# Mutating a minibinder against Lokiarchaeota Cas2

The starting design was a 91-residue minibinder modelled against the CRISPR-associated endoribonuclease Cas2 from a Candidatus Lokiarchaeota archaeon.

Target sequence: MFIITYDISNEKRLKNIAKICESYLIRVQKSVFEGDLTKSQLHILQEKLTKTMDKEEDSIIIYFVARASFKRKKAYGKNVEDPYLII

Starting design: MSLVSLVRLAFKRAIREIPEIKNSKEARELMNNFKTTTVDVAKYALKEGEEVEDIKATARKMFKNAEYALKKYGFNVDEEKYKAIGKLLNQ

Computed backbone of the complex, before any changes:
């Protein structure tokens, strides 16, 4: 299970980063995506993200979380949705 | 037909044959984004020596994920027709 979070300083790059993530993962917050990825999916996703970002101004963090730990996720408030998982 | 060609064909048929996709620029753009991504993943997986059947399984899931994304954005896609097209990825 992967979680991607980002802080992108430019609106055009922000939009492009979100578009890239949407074809791999499920958006759970404005700049937070989660789901399962194959090794090949992760590789291509990382390649596209690093090509699109500005490494001086932007931050992208990818967490790998064991599935058992992820099942203990708690969510409160608006837009608590079932995760969409890609395998 | 090659696996990559089958992937392209499935997405192209969905765009051409499903009116809710064909007639919406937004839906076509979403489908094309998923098509490009699925092709890139399949090509990389083939290059890395992954088994064709595993790559097909991944492509089928990504094709299904595209349907989910369409519904999330409010497009009422004919599920039976979408599923029928997706069977191309079982070949």
């Amino acid at each position: 299970m992967f979680i991607i979070t980002y802080d992108i300083s430019n609106e055009k790059r922000l939009k492009n980063i979100a578009k890239i993530c949407e074809s791999y993962l499920i958006r759970v917050q404005k700049s937070v995506f989660e789901g399962d990825l194959t090794k090949s999916q992760l590789h291509i996703l990382q390649e596209k993200l690093t090509k699109t970002m500005d490494k001086e101004e932007d931050s992208i963090i990818i967490y790998f979380v064991a599935r058992a730990s992820f099942k203990r996720k708690k969510a409160y408030g608006k837009n608590v949705e079932d995760p969409y998982l890609i395998i | 037909m090659s696996l990559v060609s089958l992937v392209r064909l499935a997405f192209k048929r969905a765009i051409r044959e499903i009116p809710e996709i064909k007639n919406s620029k937004e839906a076509r753009e979403l489908m094309n984004n998923f098509k490009t991504t699925t092709v890139d993943v399949a090509k990389y997986a083939l290059k890395e020596g992954e088994e064709v059947e595993d790559i097909k399984a991944t492509a089928r899931k990504m094709f299904k994920n595209a349907e989910y994304a369409l519904k999330k954005y409010g497009f009422n896609v004919d599920e039976e027709k979408y599923k029928a097209i997706g069977k191309l990825l079982n070949q």

The binder met the target mainly through its third and fourth helices. Along helix 3, N33 hydrogen-bonded to the backbone of target K19, F34 and T37 lay against target S23, and D40 formed a salt bridge with target K48. Binder V41 and Y44 covered the surface around target S40 and I44, while E50, in the following loop, hydrogen-bonded to that serine. On helix 4, K61, N65 and Y68 touched the target's C-terminal tail, and Y73 hydrogen-bonded to target E22.

All structures and outcomes here reflect a prediction model's reading of the interface, not laboratory measurements.

## F34A + A69V

The modelled interaction got stronger with F34A in helix 3 and A69V in helix 4. The phenylalanine's packing against target S23 disappeared, while the new valine reached target E22. Binder N33 left target K19 to hydrogen-bond with S23, a bond that binder T37 gave up. Binder M62 now rested on target Y24, and binder N65 bonded to the E22 backbone. Removing a bulky ring may have let the helices settle differently, though this mutant alone could not divide the credit. Both mutations were carried forward.

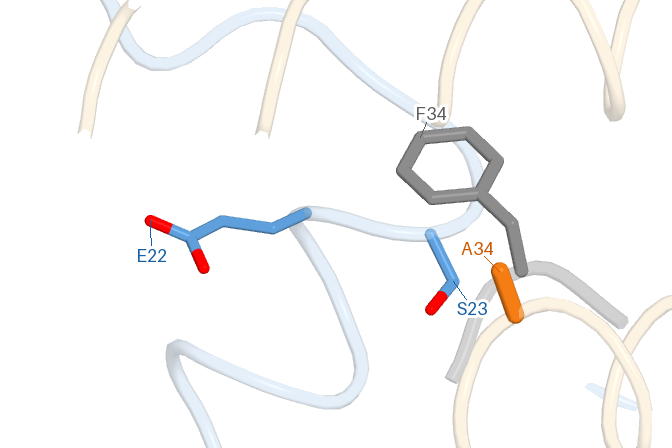
F34A beside target E22 and S23, with the old side chain in gray, the new one in orange and target residues in blue. Dashes in these pictures mark polar contacts in a single prediction; the text follows the consensus of the predictions, so the two can differ.

## N65H

Adding N65H in helix 4 made the design more likely to bind, by the model. The asparagine had hydrogen-bonded to the target backbone at E22 and S23. Histidine bonded to it at E22 and L25, and also lay against target S23, Y24 and L25. Binder N33 regained its packing against target K19. An imidazole combines polar nitrogens with a flat ring, which probably suited this stretch of accessible backbone. N65H was kept.

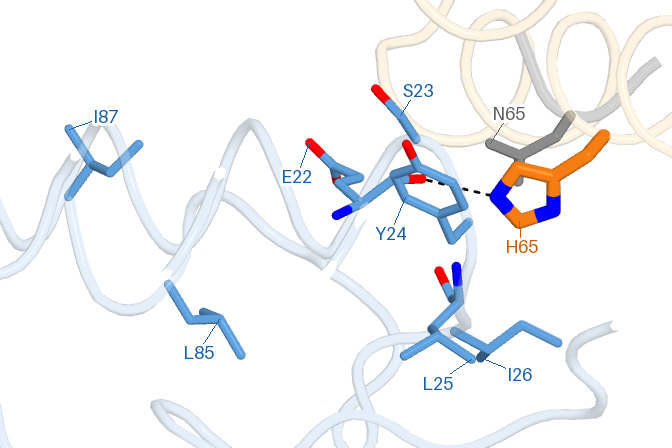
N65H with target residues E22 through I26, L85 and I87.

## E26P + D40H

The helix 3 pair E26P + D40H weakened the modelled interaction relative to the best design so far. Binder position 26 had no lasting contact with the target before or after. At position 40, histidine leaned on target I44 in place of aspartate's salt bridge to target K48. Losing the charge pair is a plausible cause, but proline can also disturb a helix, and the effects were not separated. Neither mutation was kept.

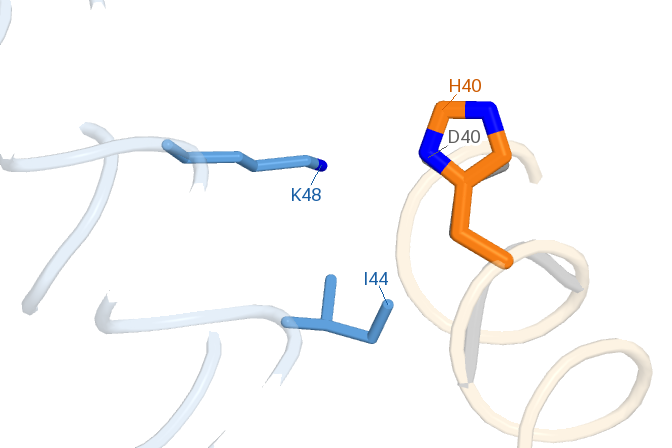
D40H near target I44 and K48.

## V69A

With V69A, which restored the original helix 4 residue, the model rated binding less likely. Valine had by now only grazed target E22, and alanine made no consistent contact. The reversal showed that V69 contributed in this background, though such a faint contact hardly explains why. Packing within the binder may have mattered. The valine stayed.

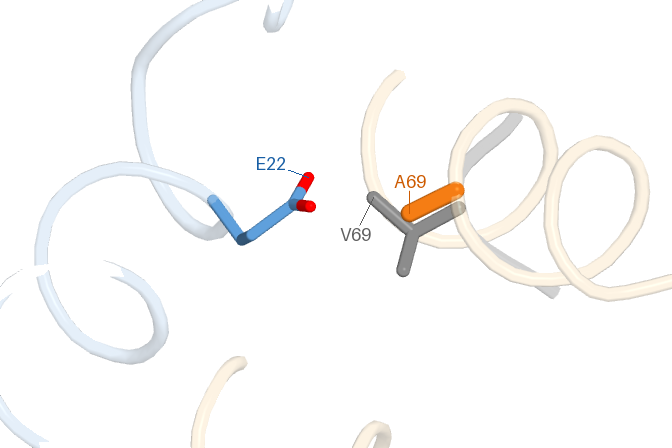
V69A next to target E22.

## Y68Q

Y68Q, also in helix 4, gave a weaker modelled interaction and was dropped. The tyrosine ring had rested on target I26, whereas glutamine found no regular partner. A flexible, polar amide was probably a poorer cover for the hydrophobic isoleucine.

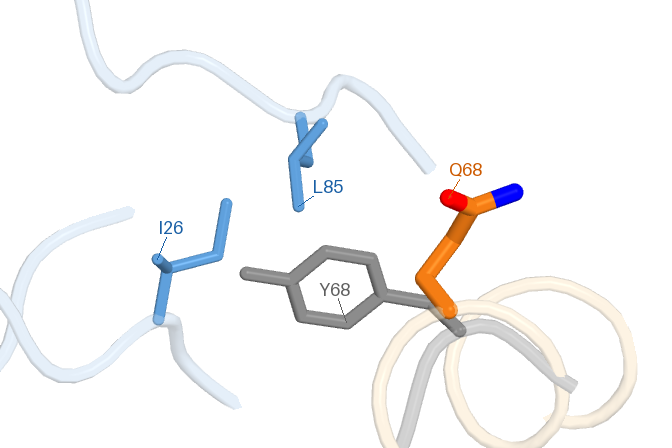
Y68Q with target I26 and L85.

## E50Q + H65V

The mutant combining E50Q in the loop with H65V in helix 4 was far less likely to bind, by the model. In the best design so far, E50 hydrogen-bonded to target S40, and H65 to the target backbone at E22 and L25. The mutant could not be placed reliably, so its contacts were unknown. A valine side chain cannot form histidine's hydrogen bonds, and glutamine lacks glutamate's charge, so either mutation could have contributed. Both were discarded.

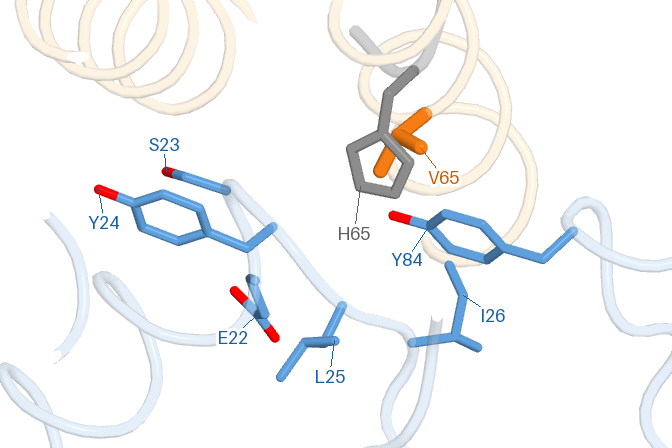
H65V with target residues E22 through I26 and Y84.

## T37N

T37N in helix 3 strengthened the modelled interaction. Threonine had simply sat against target S23 and Y24, whereas asparagine packed against and hydrogen-bonded to target S23, Y24 and K48. Nearby, binder N33 recovered its bond to the target K19 backbone, and binder D40 added packing against K48. The amide reaches farther than threonine's hydroxyl and offers separate donor and acceptor groups, which likely let it link these polar side chains. T37N joined F34A, A69V and N65H in the best design so far.

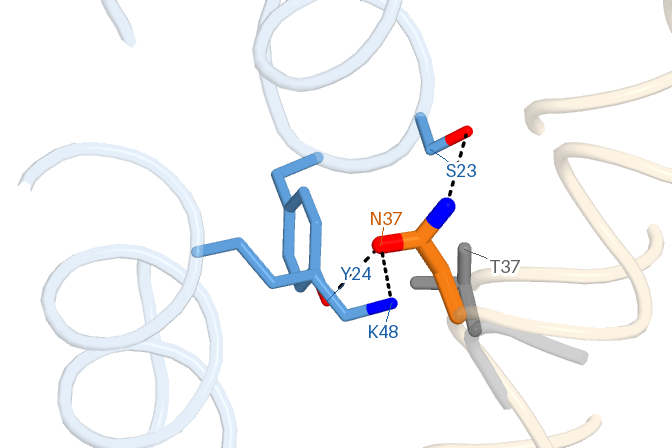
T37N among target S23, Y24 and K48.

## Y44L

By the model, Y44L in helix 3 made binding less likely. Leucine touched target S40, H43 and I44 just as tyrosine had, so the local partners did not explain the decline. Farther along the helix, binder N33 lost its bond to the target K19 backbone. The smaller, branched side chain may have seated the helix less well than a flat ring. Y44 was retained.

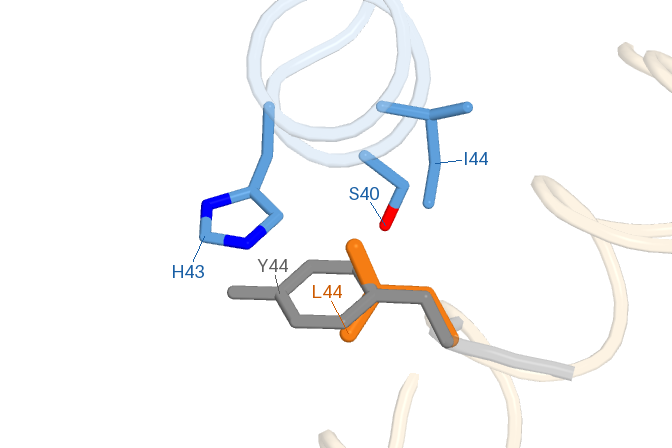
Y44L against target S40, H43 and I44.

## A45V

The modelled interaction became far weaker with A45V in helix 3. Alanine had only brushed target S40, and the valine mutant had no dependable placement on the target. The position probably lacked room for a branched side chain, either at the interface or within the binder, and valine is also less favorable in helices. The alanine was left in place.

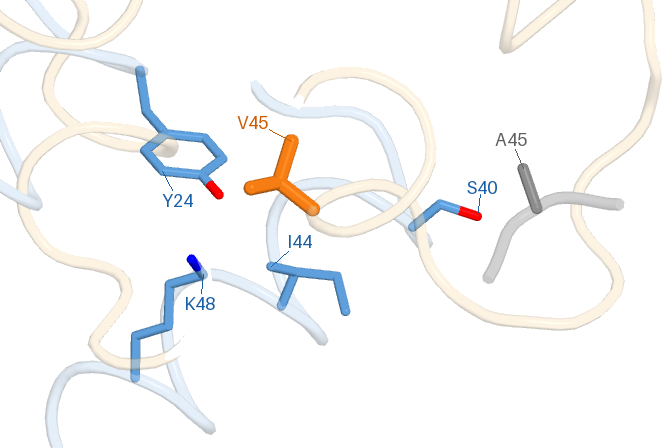
A45V laid onto the earlier design's pose, with target Y24, S40, I44 and K48.

## Y73S

Y73S in helix 4 left the modelled interaction about the same. Tyrosine had touched and hydrogen-bonded to target E22, and the much shorter serine made no persistent contact. That bond apparently added little, perhaps because water could satisfy the glutamate equally well. The mutation was not adopted.

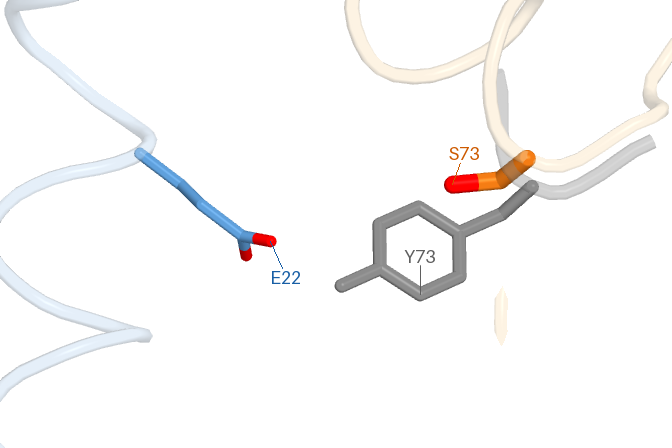
Y73S beside target E22.

## Y44F

The Y44F mutant was about as likely to bind, by the model, as the best design so far. From helix 3, phenylalanine covered the same patch of target S40, H43 and I44. Taken with the leucine result, this suggested that the aromatic ring mattered and its hydroxyl was dispensable. The design kept its tyrosine.

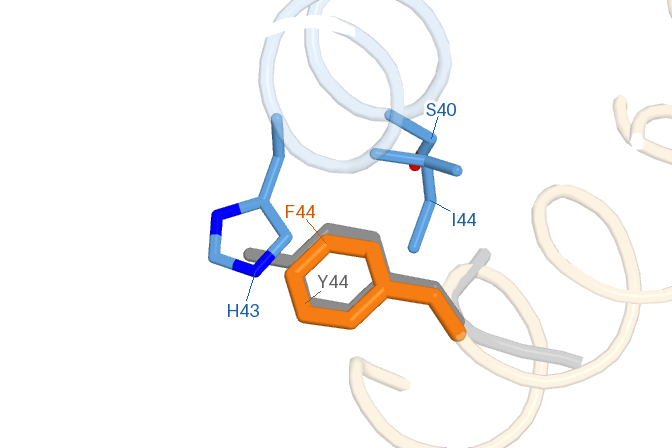
Y44F with target S40, H43 and I44.

## A34K + E50R

Together, A34K in helix 3 and E50R in the loop greatly weakened the modelled interaction. Binder A34 had lightly touched target S23, and binder E50 had hydrogen-bonded to target S40. The model settled on no convincing arrangement for the mutant. Lysine put bulk back where phenylalanine had been removed, while arginine replaced a negative hydrogen-bond acceptor with a positive donor. Either might have disrupted the fit, and neither was carried forward.

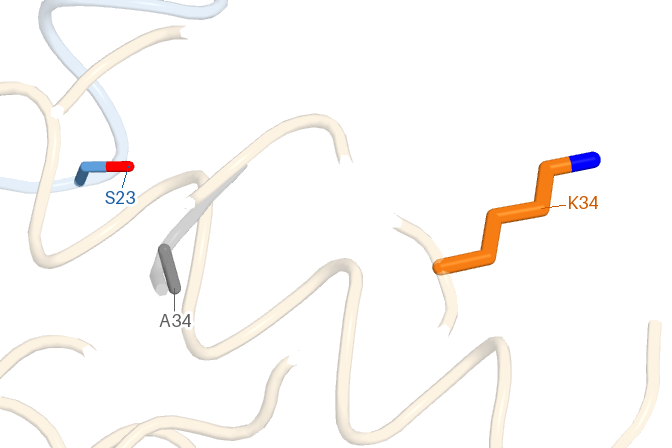
A34K laid onto the earlier design's pose, beside target S23.

## E50D

The loop mutation E50D made little difference to the modelled interaction. Aspartate preserved the hydrogen bond to target S40 despite its shorter reach, so a carboxylate of either length seemed adequate. Whether the charge was essential remained open, since glutamine and arginine had appeared here only alongside other mutations. E50 stayed.

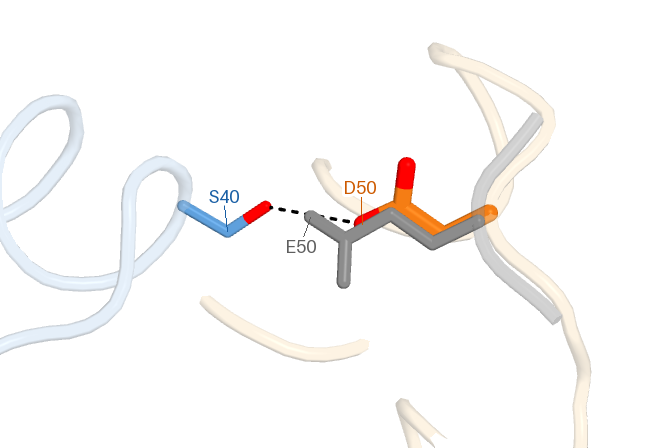
E50D next to target S40.

## Y68F

With Y68F in helix 4, the predicted likelihood of binding held roughly level. Phenylalanine lay against target I26 as tyrosine had. Given the decline with glutamine, hydrophobic ring packing looked like the useful feature at this position. The best design so far was left unchanged.

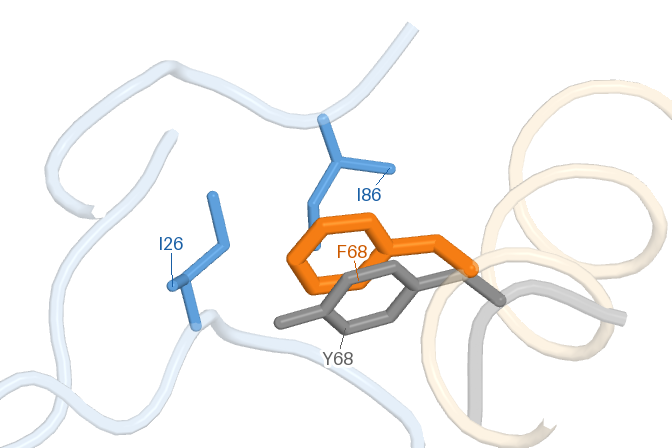
Y68F with target I26 and I86.

## H65M

A weaker modelled interaction followed H65M in helix 4. Methionine touched target S23, L25, I26 and I87, but lacked histidine's bonds to the target backbone and its packing against Y24. Binder N37 also lost its bond to target Y24, and binder N33 its packing against target K19. Binder Y68 gained a hydrogen bond and K72 a salt bridge, both with target E81, but these apparently did not make up for the losses. H65 was retained.

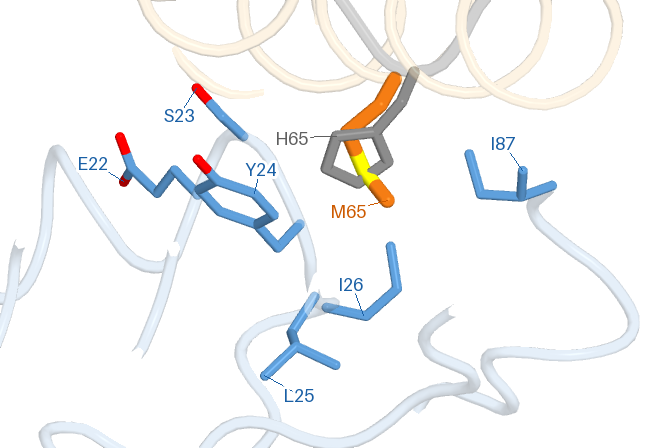
H65M with target residues E22 through I26 and I87.

## N37Y

N37Y in helix 3 made the design much less likely to bind, by the model. Tyrosine still lay against target S23, Y24 and K48, but hydrogen-bonded to none of them. Binder N33 also lost its hold on target K19 and S23. The large ring probably could not reproduce the amide's bonding geometry and may have pushed the neighboring turn of helix away. The mutation was rejected.

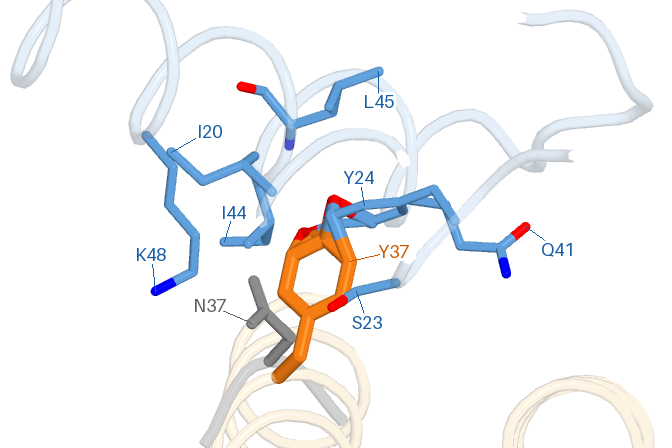
N37Y among target residues including S23, Y24, I44 and K48.

## F34A + T37N + N65H + A69V

The best design overall carried F34A + T37N + N65H + A69V. Its modelled interaction was far stronger than the starting design's, and its interface was predicted with confidence.

Final design: MSLVSLVRLAFKRAIREIPEIKNSKEARELMNNAKTNTVDVAKYALKEGEEVEDIKATARKMFKHAEYVLKKYGFNVDEEKYKAIGKLLNQ

Helix 4 no longer made its original contacts with the target's tail. Instead, binder T58 and M62 met target Q41, H65 lay along target E22 through L25, Y68 covered target I26, and K72 formed a salt bridge with target E22.

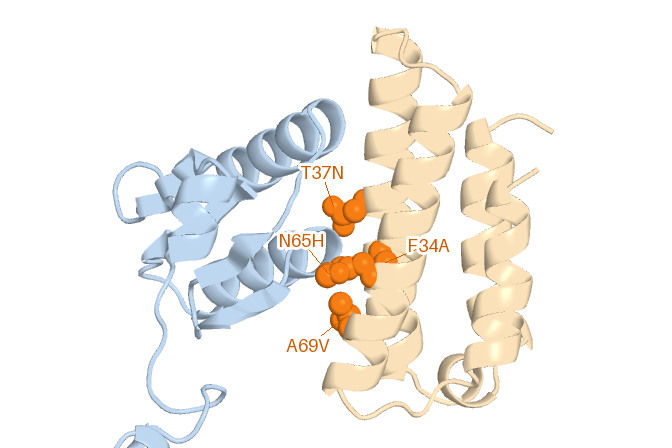
The final complex, with the target in pale blue, the binder in pale orange and side chains that differ from the start as orange spheres.

## What this target wants from a binder

The predictions favored side chains that both pack and hydrogen-bond around target E22 through L25 and K48. On the binder, that meant a compact amide at 37 and a histidine at 65 able to reach the target backbone, supported by N33 and an acidic D40. They also favored aromatic rings, tyrosine or phenylalanine, at binder 44 over target H43 and I44 and at binder 68 over target I26. Valine was preferred to alanine at 69, either carboxylate served at 50, and the ring at 73 was optional.

The predictions argued against enlarging binder A45 to valine, placing a bulky ring at 37, trading the hydrogen bonds at 65 for nonpolar contact, or removing the rings at 44 and 68. More tentatively, because these mutations came in pairs, they favored keeping 34 small, keeping 40 and 50 acidic, and avoiding proline at 26.